# Mutating a minibinder against a nuclear transport factor 2 family protein

The target is a nuclear transport factor 2 family protein from Sporichthya.

Target sequence: MSMPAVLEDFFAAIEKRDVEAMSACFTEDATYATAVPLPALVGREAIVTMFGSLLGAVGSARFEIVGYTVDGDRVWTERIDHFTFGDRPVAIECMGVFELVEGDRIKAVRDYVDMNTWRERKGA

Starting binder sequence: SDEEKKEIIKKLIEIKKKFTKMVDEIIEKIEEIIEKLKEDDDDDDDDEEREELIQKLRSLIALLLHLNAIFVDKIEDKIRELQQ

Computed backbone of the complex, before any changes:
């Protein structure tokens, strides 16, 4: 199965830093867990606020898809998320699952990431 | 001058600490509200509304933590820039 269009749109919106396009990818009541098991962001507004702040703070952002599997309304992704902070490139490996509503919009995201590695790479 | 840079760095460190302390205090108050909501769960008619409010409060905590981390990262980047 090919990558659902809504996920391609979401990843493109991140790279283009297009917050409106990114917002349109989510249902109104969507959830986004940025690092399981930390509490998830609940609702499109909270997700957009967090991503807007993040995208405003970095020089660039790109979610590189290393591989993925589509299983009905779930898409399991292996990613490398690339950012620049000031003049420093920082990347982090992430496994994320996207739950879709009838293949149309994102209802839930759960990302699994090594937060200690992330902190070390940002601080180095 | 180097002395001006040192003074700016001191101010940036102070701002970082004050902001983080304020965020921590707000989160602590939100956690107190959540705990009170969990203690008052005897009313069957309000269970869905109460759980929805708890979930929104937890989301607010998650958002505050992310915004604090983003702010701290920006401050630390500026400090590193000034030290070069």
């Amino acid at each position: 199965m090919s990558m659902p269009a809504v996920l391609e749109d979401f990843f493109a919106a991140i790279e283009k830093r297009d917050v409106e396009a990114m917002s349109a990818c989510f249902t109104e009541d969507a959830t986004y867990a940025t690092a399981v098991p930390l509490p998830a962001l609940v609702g499109r507004e909270a997700i957009v606020t967090m991503f807007g702040s993040l995208l405003g703070a970095v020089g660039s952002a790109r979610f590189e898809i290393v591989g993925y599997t589509v299983d009905g309304d779930r898409v399991w992704t292996e990613r490398i998320d690339h950012f620049t902070f000031g003049d420093r490139p920082v990347a982090i490996e992430c496994m994320g699952v996207f739950e879709l509503v009838e293949g149309d919009r994102i209802k839930a995201v759960r990302d699994y990431v090594d937060m200690n590695t992330w902190r070390e790479r940002k601080g180095a | 001058s180097d002395e001006e840079k040192k003074e700016i760095i001191k101010k940036l460190i102070e701002i970082k600490k004050k902001f983080t302390k304020m965020v921590d205090e707000i989160i602590e108050k939100i956690e107190e509200i959540i705990e009170k909501l969990k203690e008052d769960d005897d009313d069957d008619d309000d269970d869905e509304e109460r759980e929805e409010l708890i979930q929104k409060l937890r989301s607010l905590i998650a958002l505050l933590l992310h915004l604090n981390a983003i702010f701290v990262d920006k401050i630390e980047d500026k400090i590193r820039e000034l030290q070069q």

All structures and outcomes here come from computation, not from experimental measurement.

## 1. D73->E

The predicted affinity conferred by D73->E about equals that of the incumbent, which for now is the starting design. In the binder's second helix, D73 lies against the target's K122 and forms a salt bridge with it. Glutamate, one methylene longer, still touches K122 but pairs its charge with target R88 and reaches target F85. Binder H66 also picks up a contact with target L41. Trading one salt bridge for another plausibly leaves little net gain, and D73 stays.

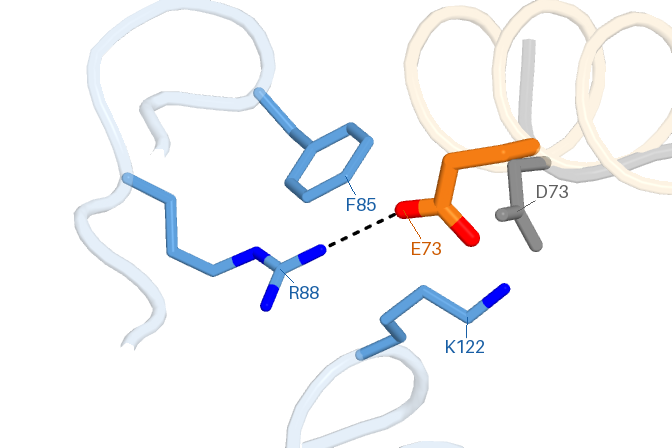
D73->E beside target F85, R88 and K122, with the old side chain gray, the new one orange and target residues blue. These views use one predicted model apiece and draw its polar contacts as dashes; a bond that most other predictions lack is treated as absent in the text.

## 2. R80->L

Our calculations indicate that R80->L disfavors complex formation with the target. Binder R80, near the end of helix 2, sits close to the target's R88. Removing one of two neighboring positive charges might be expected to help, yet with leucine the binder can no longer be placed reliably on the target. The contacts do not explain the loss. R80 is kept.

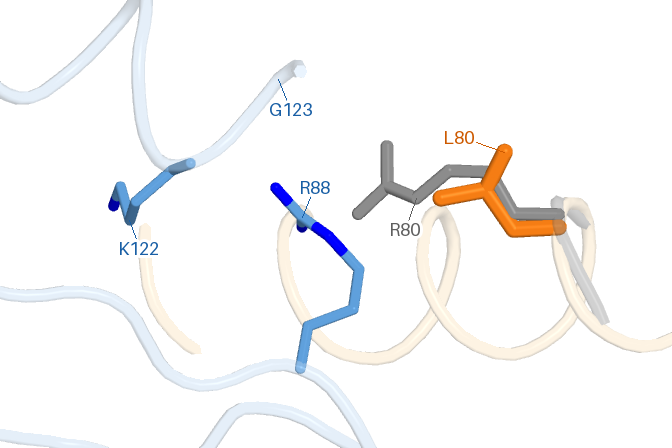
R80->L laid onto the earlier design's pose, with target R88, K122 and G123.

## 3. S59->F

The effect of S59->F on predicted binding is detrimental. In helix 2, S59 fits against the target's L41 and V42 and hydrogen-bonds to the backbone of V42. The phenylalanine variant has no dependable bound arrangement. Its side chain cannot make that hydrogen bond and is probably too bulky for a spot so close to the target's main chain. Serine remains.

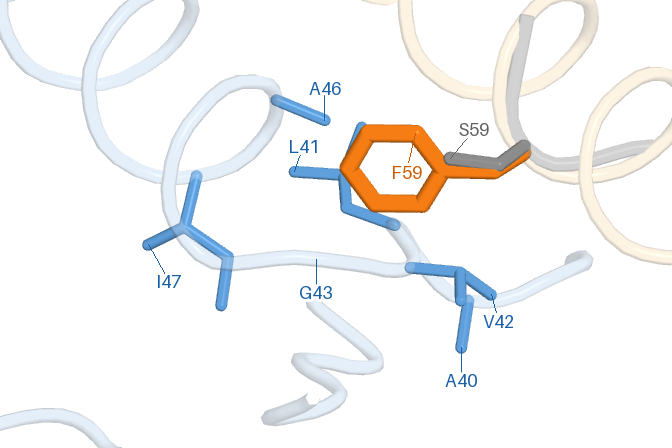
S59->F superimposed on the earlier design's pose, near target residues including L41, V42 and A46.

## 4. R80->Q

With R80->Q, modelled binding deteriorates versus the incumbent. Glutamine removes the like-charge pairing with target R88 while staying polar, but the placement of the binder again becomes uncertain. Since a polar and a nonpolar replacement both lose, arginine's length or charge may contribute something the contacts do not reveal. The starting design stands.

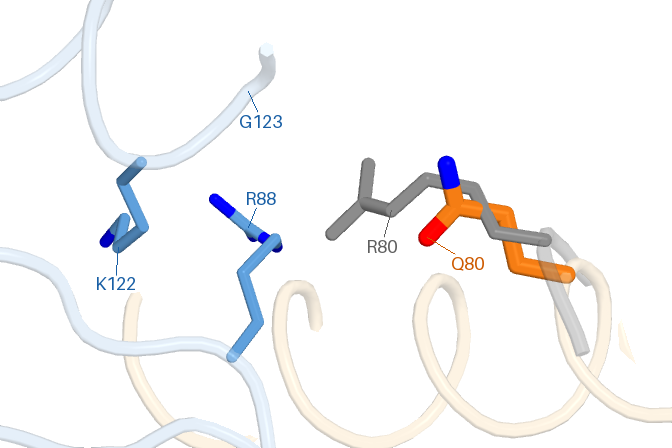
R80->Q with target R88, K122 and G123.

## 5. H66->I

The computed affinity conferred by H66->I exceeds that of the incumbent. H66, in helix 2, hydrogen-bonds to target T34 and rests against both T34 and M50. Isoleucine gives up the hydrogen bond, keeps both neighbors and adds target L41. This patch is largely nonpolar, so a branched hydrocarbon probably suits it better than a polar ring, which must shed water to be buried. H66->I is carried forward.

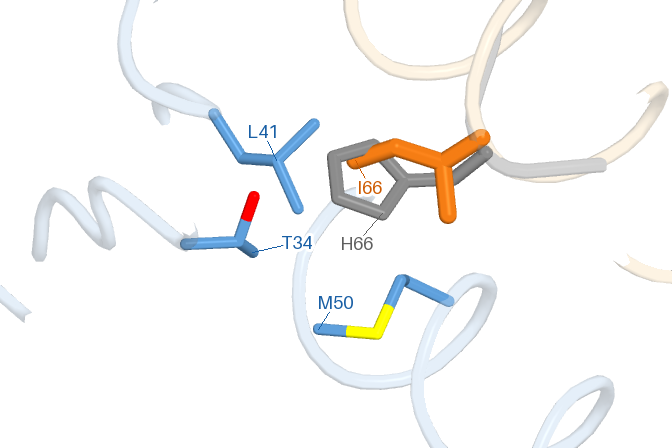
H66->I among target T34, L41 and M50.

## 6. I66->M/I70->W

Calculations indicate that I66->M/I70->W strongly disfavors complex formation. In the incumbent, I66 meets target T34, L41 and M50, while I70, a helical turn later, meets target S53 and L54. With a flexible methionine and a large tryptophan in their places, no convincing complex emerges. The pair may spoil a close fit, but neither mutation can be blamed individually. Both isoleucines stay.

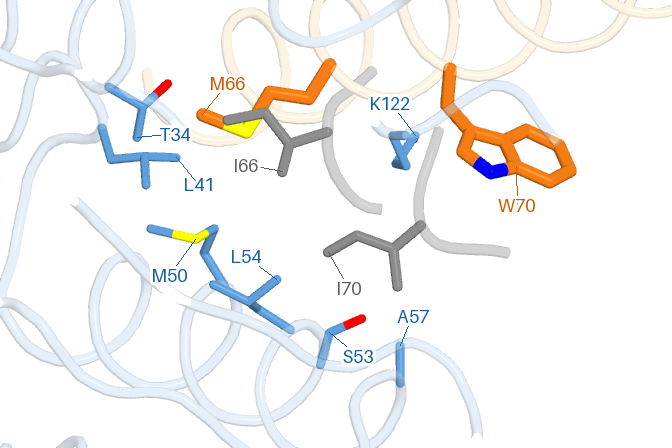
I66->M/I70->W with target residues including T34, L41, M50, S53 and L54.

## 7. L63->M/R80->Y

The predicted effect of L63->M/R80->Y on binding is severely detrimental. Binder L63 nestles among the target's L41, T49 and M50, whereas R80 lies much farther along helix 2, by target R88. The variant cannot be positioned with confidence, so there are no new contacts to interpret. Replacing R80 was already costly in variants 2 and 4, and the share due to L63->M is unknown. Neither mutation is kept.

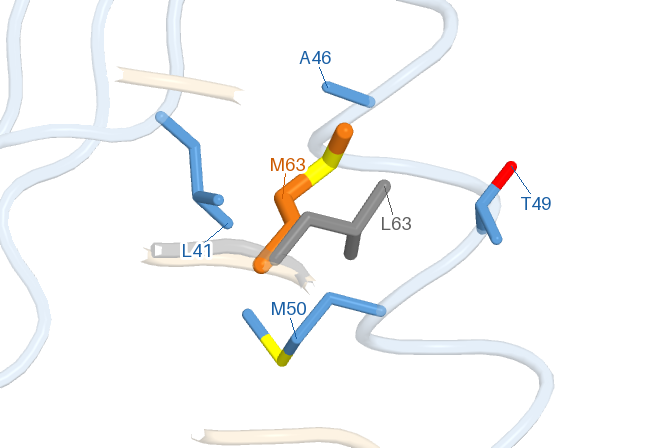
L63->M laid onto the earlier design's pose, with target L41, A46, T49 and M50.

## 8. Q55->N

With Q55->N, predicted binding deteriorates sharply versus the incumbent. Q55, in helix 2, only grazes the target's V42. Asparagine offers the same amide on a shorter side chain, yet the variant lacks a well-defined position on the target. So faint a contact does not account for so large a loss. The incumbent is unchanged.

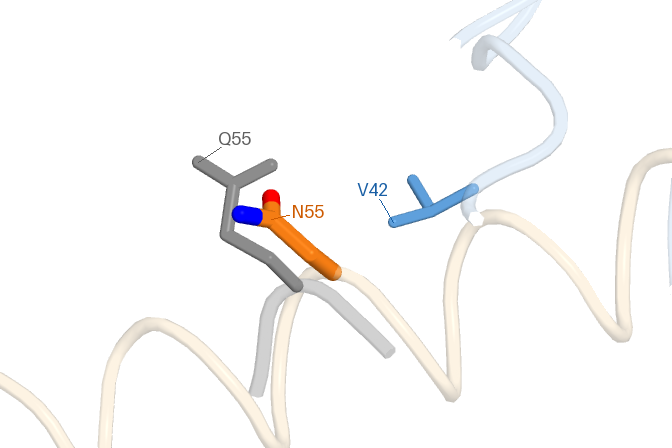
Q55->N next to target V42.

## 9. A69->E

The predicted affinity conferred by A69->E far exceeds that of the incumbent. Alanine at this helix 2 position makes no lasting contact with the target. Glutamate extends along target R119 and forms salt bridges with both R119 and K122. The gain likely comes from placing a carboxylate between two positive side chains. Unlike the exchange in variant 1, this mutation adds ion pairs at a position that had none to give up. A69->E joins H66->I in the incumbent.

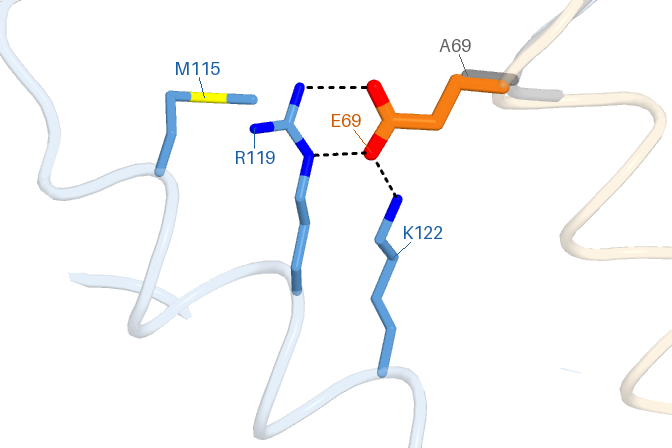
A69->E with target M115, R119 and K122.

## 10. M22->K

Our calculations indicate that M22->K is roughly neutral toward complex formation. Position 22 belongs to the binder's first helix, and neither methionine nor lysine engages the target consistently. That probably explains why even adding a charge matters so little. M22 is retained.

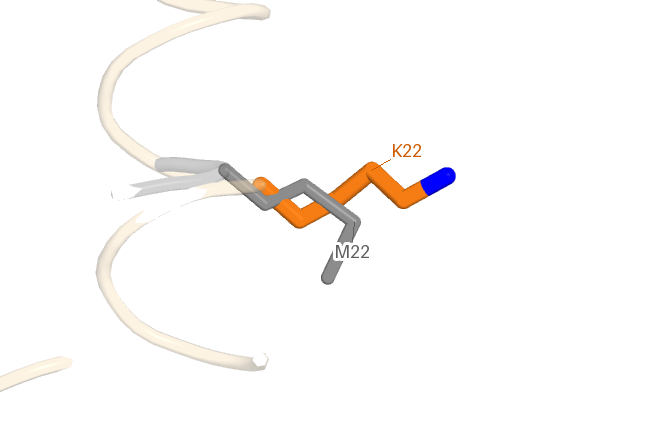
M22->K, with no target residue near enough to be drawn.

## 11. Q55->R/A62->Q

The effect of Q55->R/A62->Q on computed binding is favorable. Both positions lie in helix 2. R55 just brushes target V42, as glutamine did. A62 touched only target P39, whereas Q62 spreads across L38, P39 and L41 of that target loop. Elsewhere, binder L63 gains target A46, and binder R80 loses a contact with target G123.

Fuller coverage of the loop by a longer side chain is a reasonable explanation, but neither mutation is tested alone, so the credit belongs to the pair. Both are carried forward.

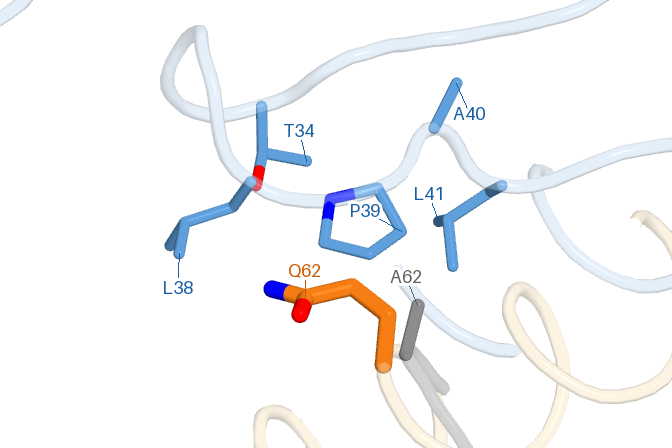
A62->Q with target T34, L38, P39, A40 and L41.

## 12. E69->R

With E69->R, modelled binding deteriorates greatly versus the incumbent. The mutation takes away the binder carboxylate that bridges target R119 and K122, and no trustworthy bound structure results. Arginine presumably repels the residues that glutamate attracts. Together with variant 9, this suggests that position 69 needs negative charge and that length alone is not enough. E69 stays.

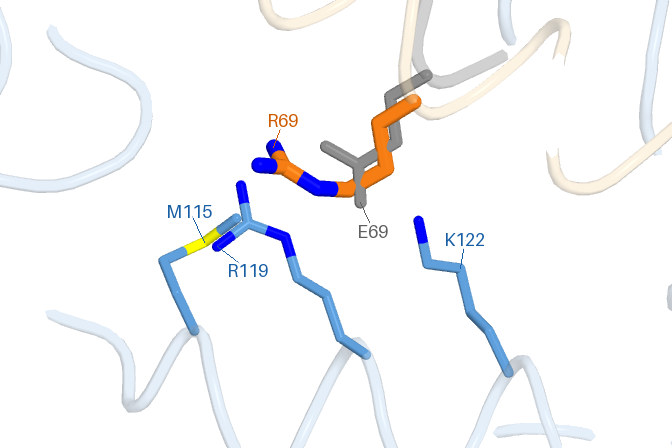
E69->R overlaid on the earlier design's pose, with target M115, R119 and K122.

## 13. E14->A

The expected affinity with E14->A about equals that of the incumbent. Like position 22, this site is in the binder's first helix and has no persistent target partner before or after the mutation. Its side chain appears to matter little to the interface. With no gain, E14 is left in place.

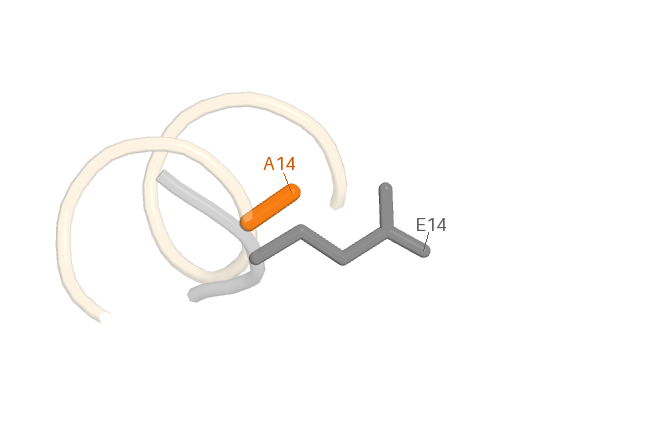
E14->A, with no target residue close enough to show.

## 14. D77->V

Calculations indicate that D77->V favors complex formation with the target. D77, late in helix 2, forms a salt bridge with target R88. Valine gives that up and leans on target F85. Binder D73 now reaches F85 too, while binder Q62 loses its contact with target L38.

Surface salt bridges often contribute little because water competes for both charges, so covering an aromatic ring may be worth more here. As in variant 5, a branched nonpolar side chain wins despite the loss of a polar interaction. D77->V enters the incumbent.

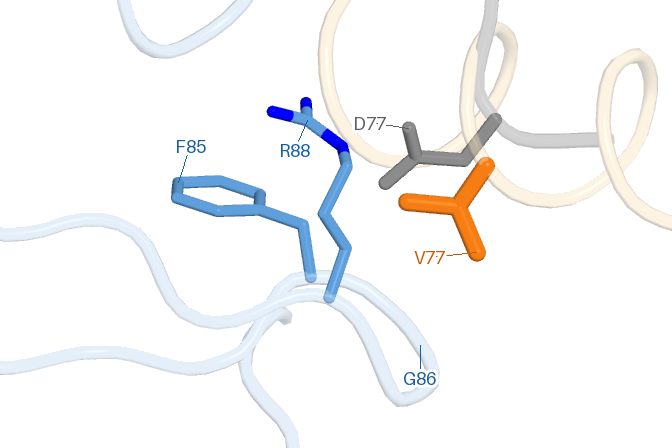
D77->V beside target F85, G86 and R88.

## 15. K74->P

The effect of K74->P on predicted binding is detrimental. In helix 2, K74 lies against target A57, whereas proline makes no sustained target contact. Binder D73 and V77 both lose target F85, although binder R80 regains target G123. Proline lacks the backbone amide hydrogen used in helical hydrogen bonding, so it probably distorts this stretch and displaces its neighbors. K74 is kept.

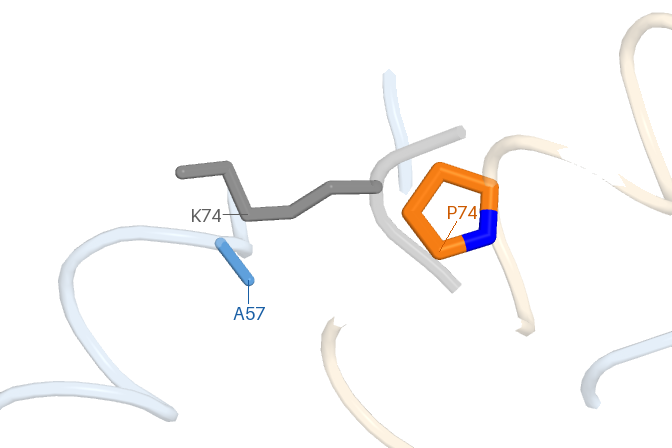
K74->P with target A57.

## 16. D45->L

With D45->L, predicted binding holds about steady versus the incumbent. Position 45 lies early in the binder's second helix, ahead of the stretch that meets the target, and neither side chain makes a stable contact. Replacing an acid with a hydrocarbon seems to offer nothing when there is no target surface to cover. D45 remains.

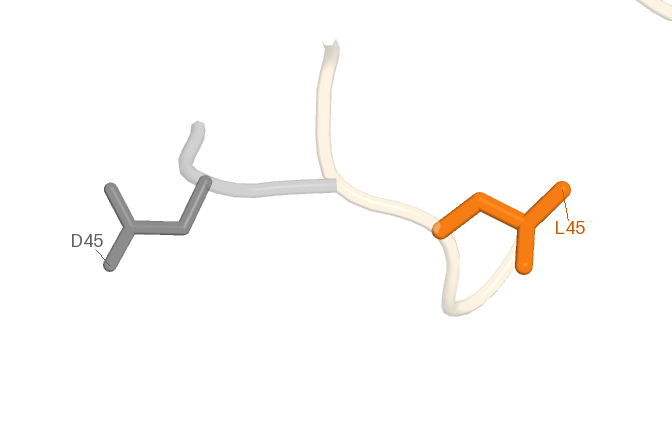
D45->L with the old binder laid onto the new pose and no target residue near enough to be drawn.

## What this target wants from a binder

The best design overall is variant 14, which carries Q55->R/A62->Q/H66->I/A69->E/D77->V. It is predicted to bind far better than the starting design, and its interface is modelled with confidence.

Final binder sequence: SDEEKKEIIKKLIEIKKKFTKMVDEIIEKIEEIIEKLKEDDDDDDDDEEREELIRKLRSLIQLLLILNEIFVDKIEVKIRELQQ

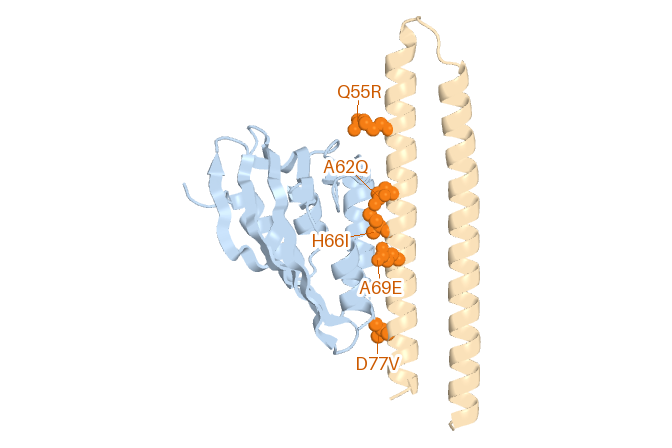
The whole final complex, with the target pale blue, the binder pale orange and the side chains that differ from the start as orange spheres.

The predictions favor an interface carried by one face of the binder's second helix. At one end, a small hydroxyl-bearing residue, S59, hydrogen-bonds to the backbone of target V42. It is flanked by R55 and Q62, favored as a pair, which between them cover target P39, L41 and V42. In the middle, the preferred side chains are aliphatic: binder L63, I66, L67 and I70 lie across the target surface formed by T34, L41, A46, T49, M50, S53 and L54.

Beside this patch, the predictions favor negative charge. Binder E69, the source of the largest gain, pairs with target R119 and K122, and binder D73 also pairs with K122. Farther along, they favor an unbroken helix with K74 against target A57 and a compact nonpolar residue, V77, against target F85.

The changes to avoid, on these predictions, are a bulky ring at binder position 59, a positive charge at 69, proline at 74, and the combinations I66->M/I70->W and L63->M/R80->Y. Asparagine at 55 and the loss of arginine at 80 are also disfavored, for reasons the contacts leave unclear. The mutations tried at binder positions 14, 22 and 45, away from the interface, leave predicted binding about the same.